Mutating a minibinder against a CN hydrolase domain-containing protein

The target was a CN hydrolase domain-containing protein from Actinomycetes.

Target sequence: MEPGRPDRALELPEGSWWDWEVLGWDAGRLMLAACYDLTYLHGLELVFHEPLLVGCPTSFCDPVFRAPTADELARLVRQLGEEPPVVVAFETDGGGTEPVSCLIAAERLEIVQETVLRYWRADAAPGQRYAPWVRPPGEQAPAGTSGPPLTTA

Starting binder sequence: GIKFSEPTRIPIIERLILKIKEYVKYIRNGKADEEYLNRLEYLFKKLGEHSPVEIELYYDKELGDYSKLKVRIYAEYDGKYRKIII

Predicted complex (target, then binder):
């Protein structure tokens, strides 16, 4: 069953997903990461493939997922020309005095439950994922931008 | 907890400080319930595990009013003594 269908609330795997942030947005993906303690790791990713419309804070907590409303879906059809196959709606706290009503539309949603470390750990199992900014000692990139890796020389 | 090298520890401290800023904002703006206050206290504890810190909180205790919550963090890391006002 494809997650993120516009006719229902998104359901997450069991876990403590208090804190959320945009992990990254590249040419074909918007990635949200969640965990109880995003300082050290995350355990859940929502990967929106081919995002079409994104309305959420870059950092938030305790989202309450719901089905998109009929008015929201009608507006998306007017704005995007058709109903997207993925529409995720939620209410969250953006840090102000009123909640933020959020919508994310995309072609496909992938839910990944996997520990991703935000620090280097030498005793990690092979294949351990790390956040994009984490580097093993001795593989640190030189300061600034550099040309081809010197390891080929 | 885990003992980190200085290059690993500094970003962790800085992310903890940023997360504290977020939770102070939530609490200041109406989320001053037990759960959010406990999350803020957890963040203070984690920060203190990585660096010597002193944390000062100012709010109206008599009224239980966090709308003017102020936090001052005095922390020593990256070779500097730092004062962070939230």
């Amino acid at each position: 069953m494809e997650p993120g269908r516009p006719d229902r609330a998104l359901e997450l795997p069991e876990g403590s997903w208090w804190d959320w942030e945009v992990l990254g947005w590249d040419a074909g993906r918007l990635m949200l990461a969640a965990c109880y303690d995003l300082t050290y790791l995350h355990g859940l990713e929502l990967v929106f493939h081919e995002p079409l419309l994104v309305g959420c804070p870059t950092s938030f907590c305790d989202p309450v997922f719901r089905a998109p409303t009929a008015d929201e879906l009608a507006r998306l059809v007017r704005q995007l020309g058709e109903e997207p196959p993925v529409v995720v709606a939620f209410e969250t706290d953006g840090g102000g005095t009123e909640p933020v009503s959020c919508l994310i539309a995309a072609e496909r949603l992938e839910i990944v439950q996997e520990t991703v470390l935000r620090y280097w750990r030498a005793d990690a199992a092979p294949g351990q994922r790390y956040a994009p900014w984490v580097r093993p000692p001795g593989e640190q990139a030189p300061a600034g931008t550099s040309g081809p890796p010197l390891t080929t020389a | 907890g885990i003992k980190f090298s200085e290059p690993t520890r500094i970003p962790i401290i800085e992310r903890l400080i940023l997360k504290i800023k977020e939770y102070v904002k939530y609490i200041r703006n109406g989320k001053a319930d037990e759960e959010y206050l406990n999350r803020l206290e957890y963040l203070f504890k984690k920060l203190g595990e990585h660096s010597p810190v002193e944390i000062e909180l100012y709010y109206d205790k008599e009224l239980g009013d966090y709308s003017k919550l102020k936090v001052r963090i005095y922390a020593e890391y990256d070779g500097k003594y730092r004062k962070i006002i939230i």

All structures and binding outcomes here were predicted by computation, and none was measured.

Trial 1 made F4Y and K31R in the starting binder, the first parent. Both sat in loops, F4 against target Y119 and K31 against target D93. The predicted outcome for target engagement was essentially no change, and the parent stayed. Y4 moved to target Y40, and R31 formed salt bridges with target D62 and D93. Binder K19 lost its contact with target D19, so gains and losses may have cancelled.

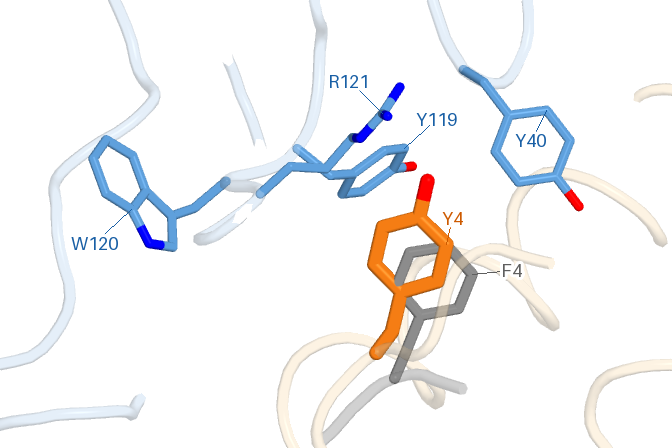
F4Y near target Y40 and Y119, with the old side chain gray, the new one orange and target residues blue. Each close-up shows one of several predicted models, with close polar atoms joined by dashes; some don't hold up in repeat predictions, and the text doesn't count them.

Trial 2 paired R15Y with Y23K in helix 1. R15 had grazed target T39 and R118, while Y23 had hydrogen-bonded to target D19. Predicted binding suffered badly. The mutant could not be placed reliably on the target, leaving the loss of the tyrosine's bond as only a possible cause.

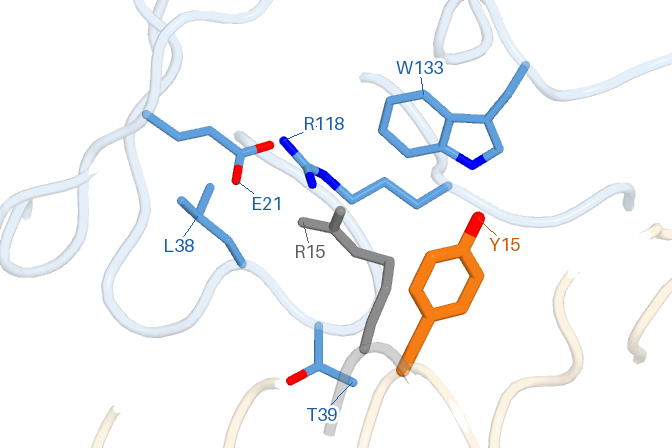
R15Y with target E21, T39 and R118.

Trial 3 combined K31R, beside target D93, with R39E in helix 2. R39 had rested on target W18 and formed a salt bridge with target D62. In the model, the pair appeared to leave the binder far worse at binding. No dependable pose emerged. Since K31R had been tolerated earlier, the likelier culprit was a glutamate facing the acidic target D62.

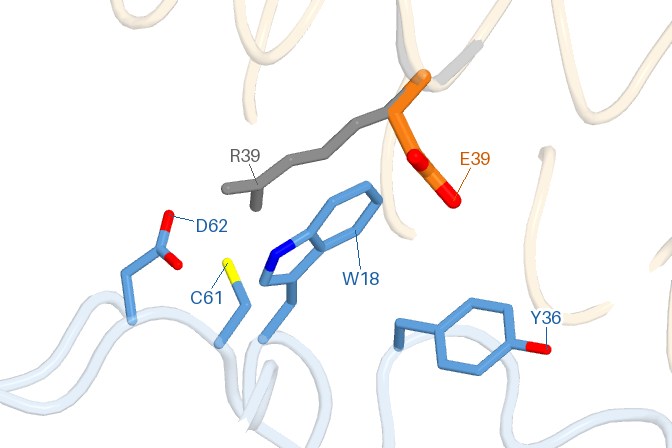
R39E laid onto the parent's pose, with target W18 and D62.

Trial 4 introduced R15S and K19Y. R15 had lightly touched target T39 and R118, and K19 had lain against target D19. The mutant was expected to bind far less avidly than the parent. Its placement was uncertain, but removing two positive charges near an acidic surface plausibly hurt.

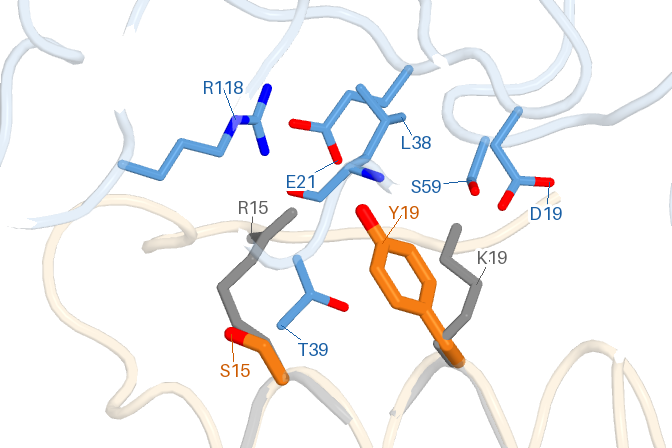
R15S and K19Y laid onto the parent's pose, with target D19, E21 and T39.

Trial 5 made T8M and Y26T. Loop residue T8 had brushed target Y119, while Y26 in helix 1 had covered target C61, D93 and G95. The computed outcome was a large loss of engagement. Without a trustworthy pose, contacts could not explain it.

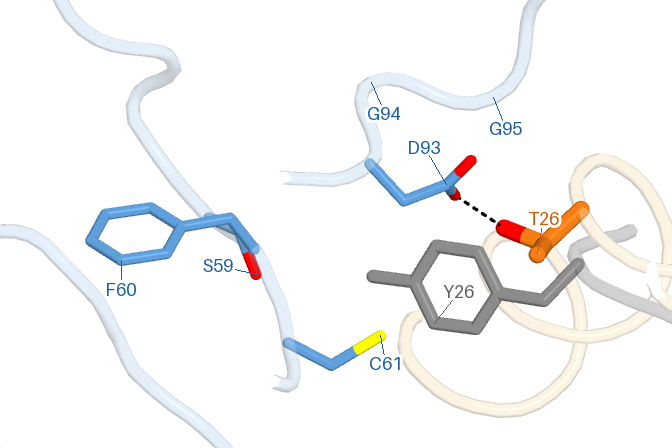
Y26T with target C61, D93 and G95.

Trial 6 joined I12L to Y26N. I12 in helix 1 had leaned on target Y40, and Y26 on target C61, D93 and G95. Modelled binding suffered severely. Again no clear pose formed, so the reshaped hydrophobic side chain and the new amide were both suspects.

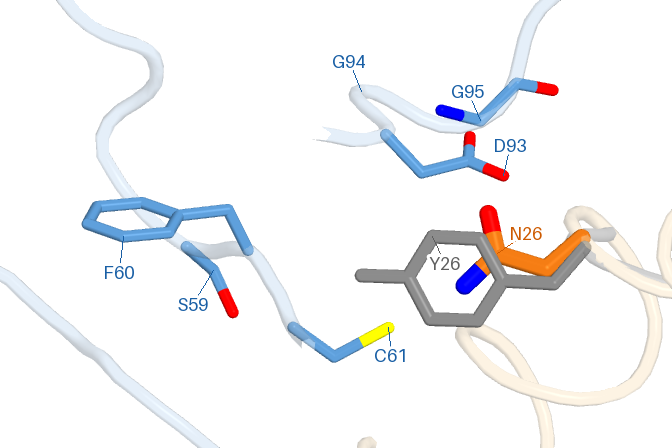
Y26N laid onto the parent's pose, with target C61, D93 and G95.

Trial 7 made Y26S and K31R, changing two residues that had both touched target D93. In the model, these appeared to leave the binder better at binding, and this design became the parent. S26 hydrogen-bonded to target D93, and R31 formed a salt bridge with target D62. Binder Y36 switched its hydrogen bond from target D62 to D93. The ring at position 26 was thus dispensable here, perhaps because a new polar network engaged both aspartates, though neither mutation was tested alone.

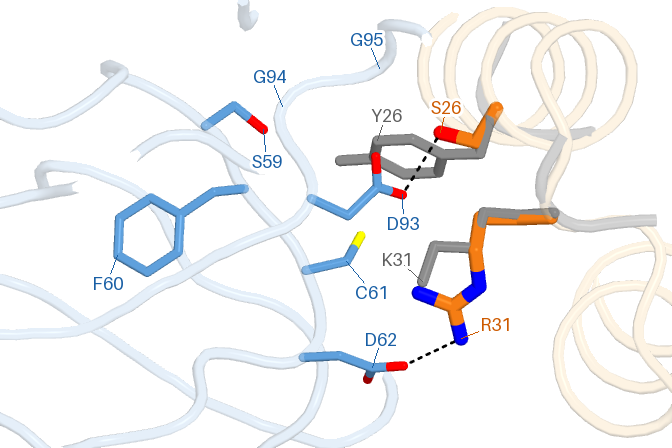
Y26S and K31R with target D62 and D93.

Trial 8 tried F4Y and E22K. F4 had touched target Y119, and E22 in helix 1 had hydrogen-bonded to target S59. The mutant was expected to bind about as well as the parent, which was retained. K22 kept that bond and added a salt bridge to target D19 and a bond to the target F60 backbone. Y4 again moved to target Y40. The added contacts did not explain the unchanged result.

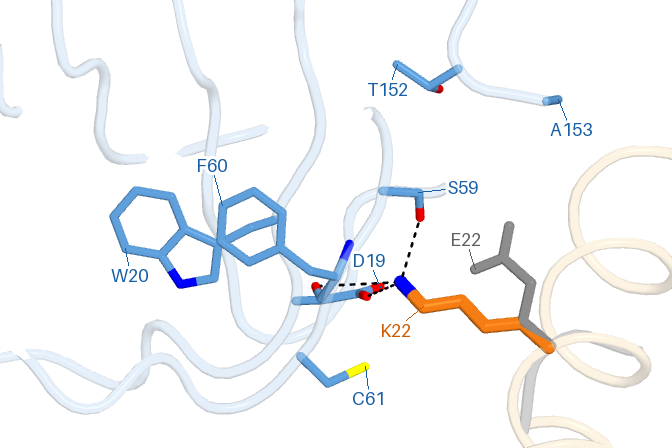
E22K with target D19, S59 and F60.

Trial 9 made E22V and Y23F, removing the groups that had hydrogen-bonded to target S59 and D19. The predicted result was a large loss of engagement. V22 found no lasting partner, F23 settled against target W18, and binder R39 lost its salt bridge to target D62. Nonpolar side chains probably could not replace the directional bonds holding this helix in place.

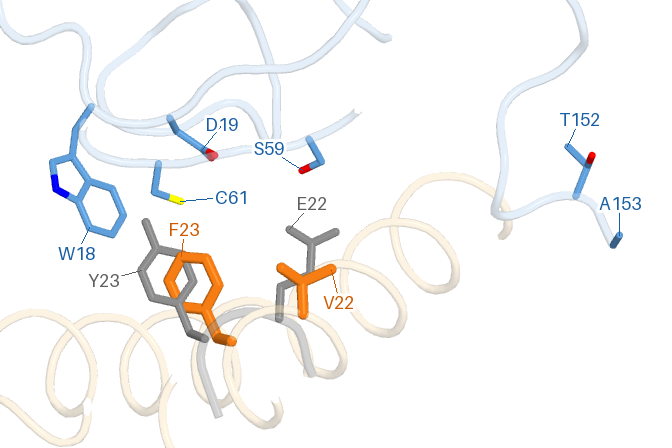
E22V and Y23F with target W18, D19 and S59.

Trial 10 combined E22L and N29D. E22 had bonded to target S59, while N29 had bonded to the target G95 backbone and touched target G96 and T97. Computed binding suffered greatly. The binder adopted a different pose, with neither new residue holding a contact. Leucine's side chain cannot hydrogen-bond and aspartate lacks asparagine's donor group, so either might have released an anchor.

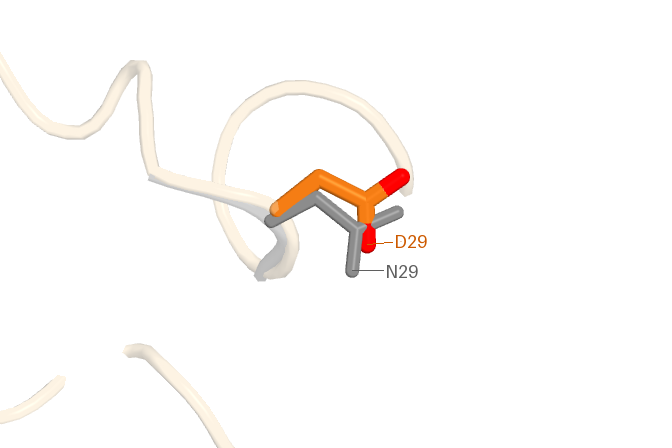
N29D with the parent laid onto the new pose and no target residue near enough to draw.

Trial 11 made L16M and E22N in helix 1, where L16 had contacted target T39 and E22 target S59. The modelled binder appeared worse at binding. M16 reached both target T39 and Y40, but N22 only skimmed target S59. The shorter side chain may have lost more through its missing bond than methionine gained through packing.

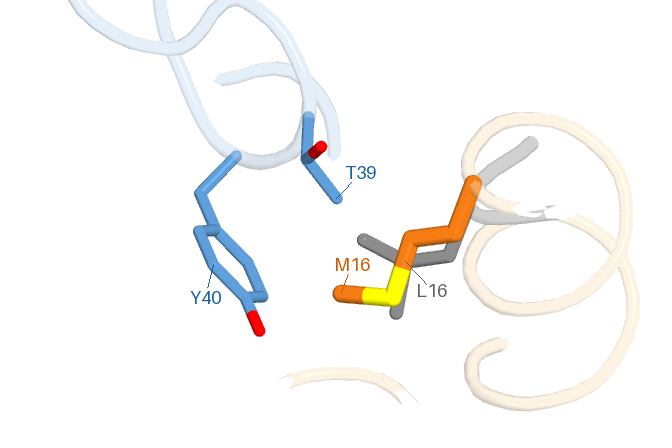
L16M with target T39 and Y40.

Trial 12 paired L18M with S26A. L18 had rested on target T151, and S26 had bonded to target D93. The mutant was expected to bind much less avidly than the parent. The pose shifted, M18 met target L150, A26 scarcely reached the target, and binder R39 lost its salt bridge. This suggested that the serine hydroxyl mattered beyond small size, although L18M may have contributed.

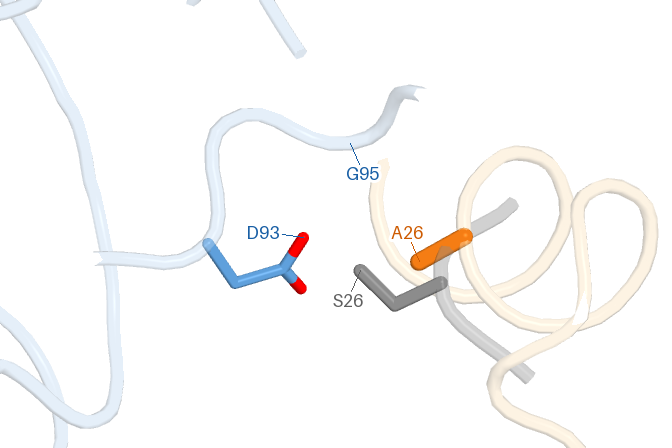
S26A with target D93 and G95.

Trial 13 made L16I and E22K, again changing the partners of target T39 and S59. The predicted outcome for engagement was an improvement, and this design became the parent. I16 stayed on target T39. K22 formed a salt bridge with target D19 and hydrogen-bonded to target S59 and the backbone of target W20 and F60. In the shifted pose, binder R15 paired with target E21 and lay against target Y119, while binder F4 and Y42 released target Y119 and D37. Lysine likely suited this cluster of oxygen atoms, but E22K had brought no gain alongside F4Y, so the accompanying mutation seemed to matter.

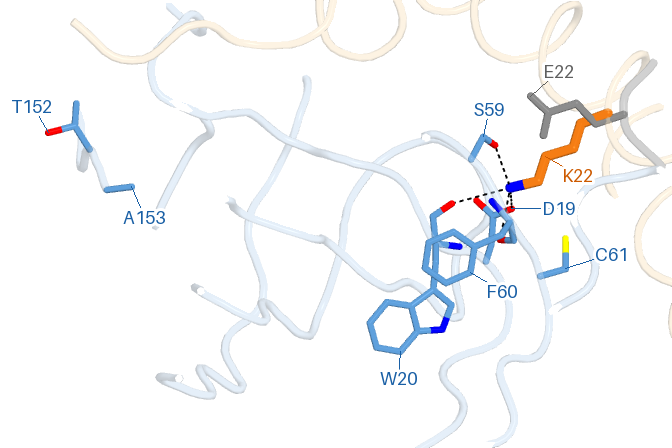
E22K with target D19, W20, S59 and F60.

Trial 14 introduced K25Y and S26M. K25 had touched target G95, and S26 had bonded to target D93. Predicted binding suffered heavily, and no reliable pose was found. Methionine could not supply serine's hydrogen bond, and a charge was lost at position 25. Bulk at position 26 was a weaker explanation, since tyrosine had once fitted there.

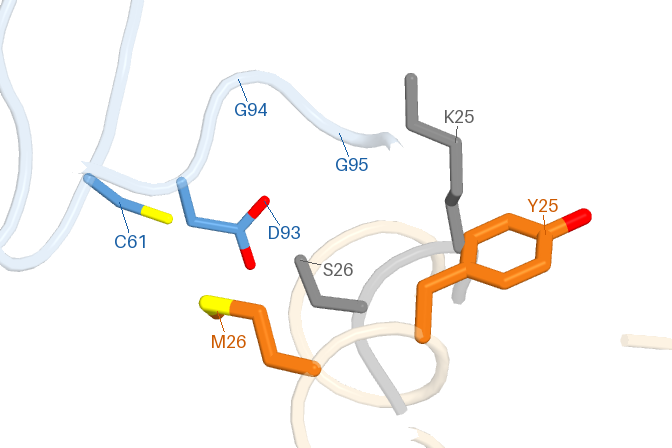
K25Y and S26M with target D93, G94 and G95.

Trial 15 made T8I and Y23F. T8 had grazed target W133, while Y23 had bonded to target D19 and contacted target L38 and C61. In the model, the binder appeared far worse at binding. I8 reached target Y119, F23 lay against target W18 and C61, and binder R15 lost its salt bridge as the pose shifted. As in trial 9, the missing hydroxyl was a plausible cause.

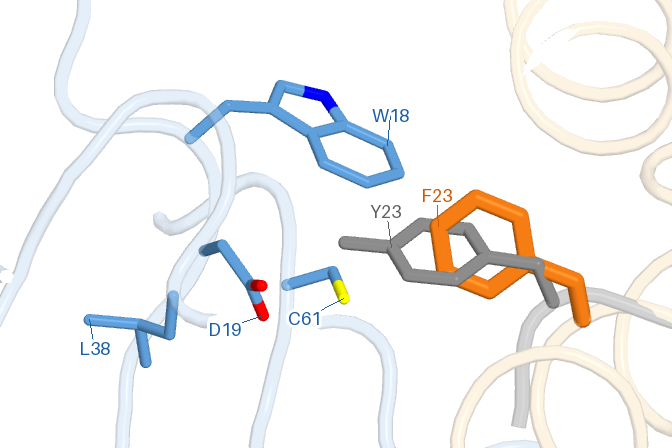
Y23F with target W18, D19, L38 and C61.

Trial 16 combined L43A and H50K in helix 2. L43 had packed against target L38, and H50 had hydrogen-bonded to target Y40. The mutant was expected to bind far less avidly than the parent. A43 lost contact, K50 touched target Y40 without the bond, and the pose moved. Helix 1 lost contacts too, suggesting that helix 2 helped to position it.

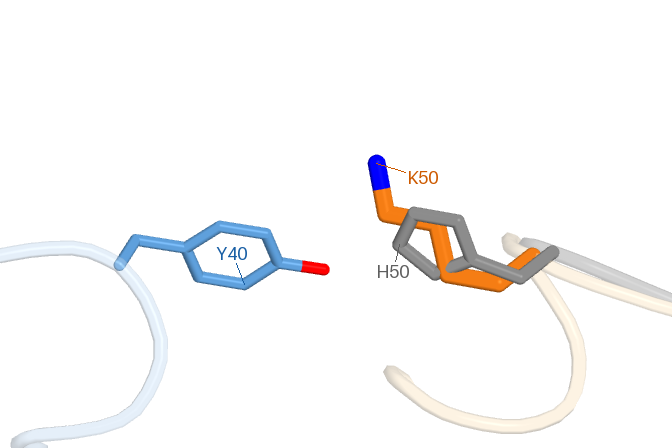
H50K with target Y40.

Trial 17 made R15Y and Y23F. R15 had engaged target E21, Y119 and the T39 backbone, and Y23 had bonded to target D19. The computed outcome was a large loss of engagement. Y15 replaced the salt bridge to target E21 with a hydrogen bond, F23 again met target W18, and binder K22 lost its bond to target W20 in a shifted pose. Losing the charge, the hydroxyl or both probably loosened the hold on this acidic patch.

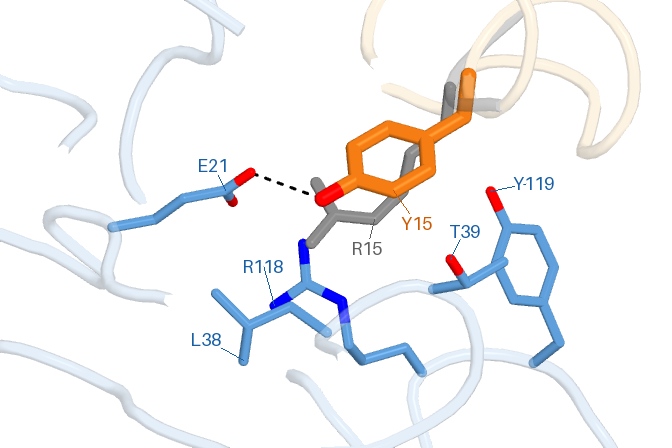
R15Y with target E21, T39 and Y119.

The best design came from trial 13 and carried L16I, E22K, Y26S and K31R. It was predicted to bind far better than the start, with a confidently modelled interface.

Final binder sequence: GIKFSEPTRIPIIERIILKIKKYVKSIRNGRADEEYLNRLEYLFKKLGEHSPVEIELYYDKELGDYSKLKVRIYAEYDGKYRKIII

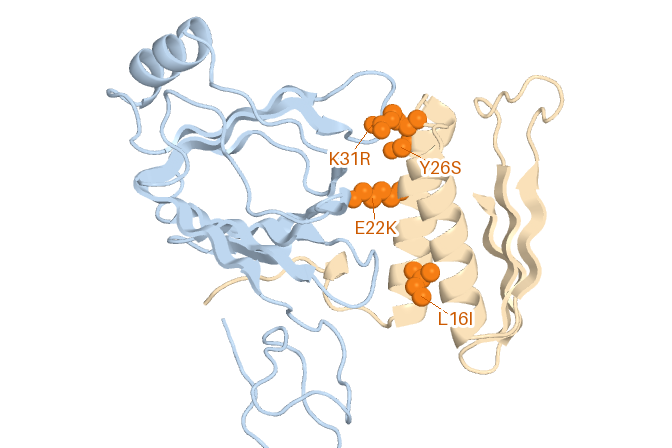
The final complex, with the target pale blue, the binder pale orange and the side chains that differ from the start as orange spheres.

Overall, the predictions favored positive charges and hydrogen-bond donors facing the target's acidic strands. Binder R15, K19 and K22 served target D19 and E21, while binder R31 and R39 served target D62. They also favored tyrosine at binder position 23 for target D19, serine at 26 for target D93, and asparagine at 29 for the target G95 backbone. Against the target's L38 to Y40 loop, the preferred binder had hydrophobic side chains at 12, 16 and 43 and a hydrogen-bonding histidine at 50.

Because mutations came in pairs, each single-position preference remained an inference. With that caution, the predictions argued against removing the binder's hydroxyls at 23 and 26, placing acids at 29 or 39, using nonpolar or shorter side chains at 22, dropping the charges at 15 and 19, or trimming 43 while replacing the histidine at 50.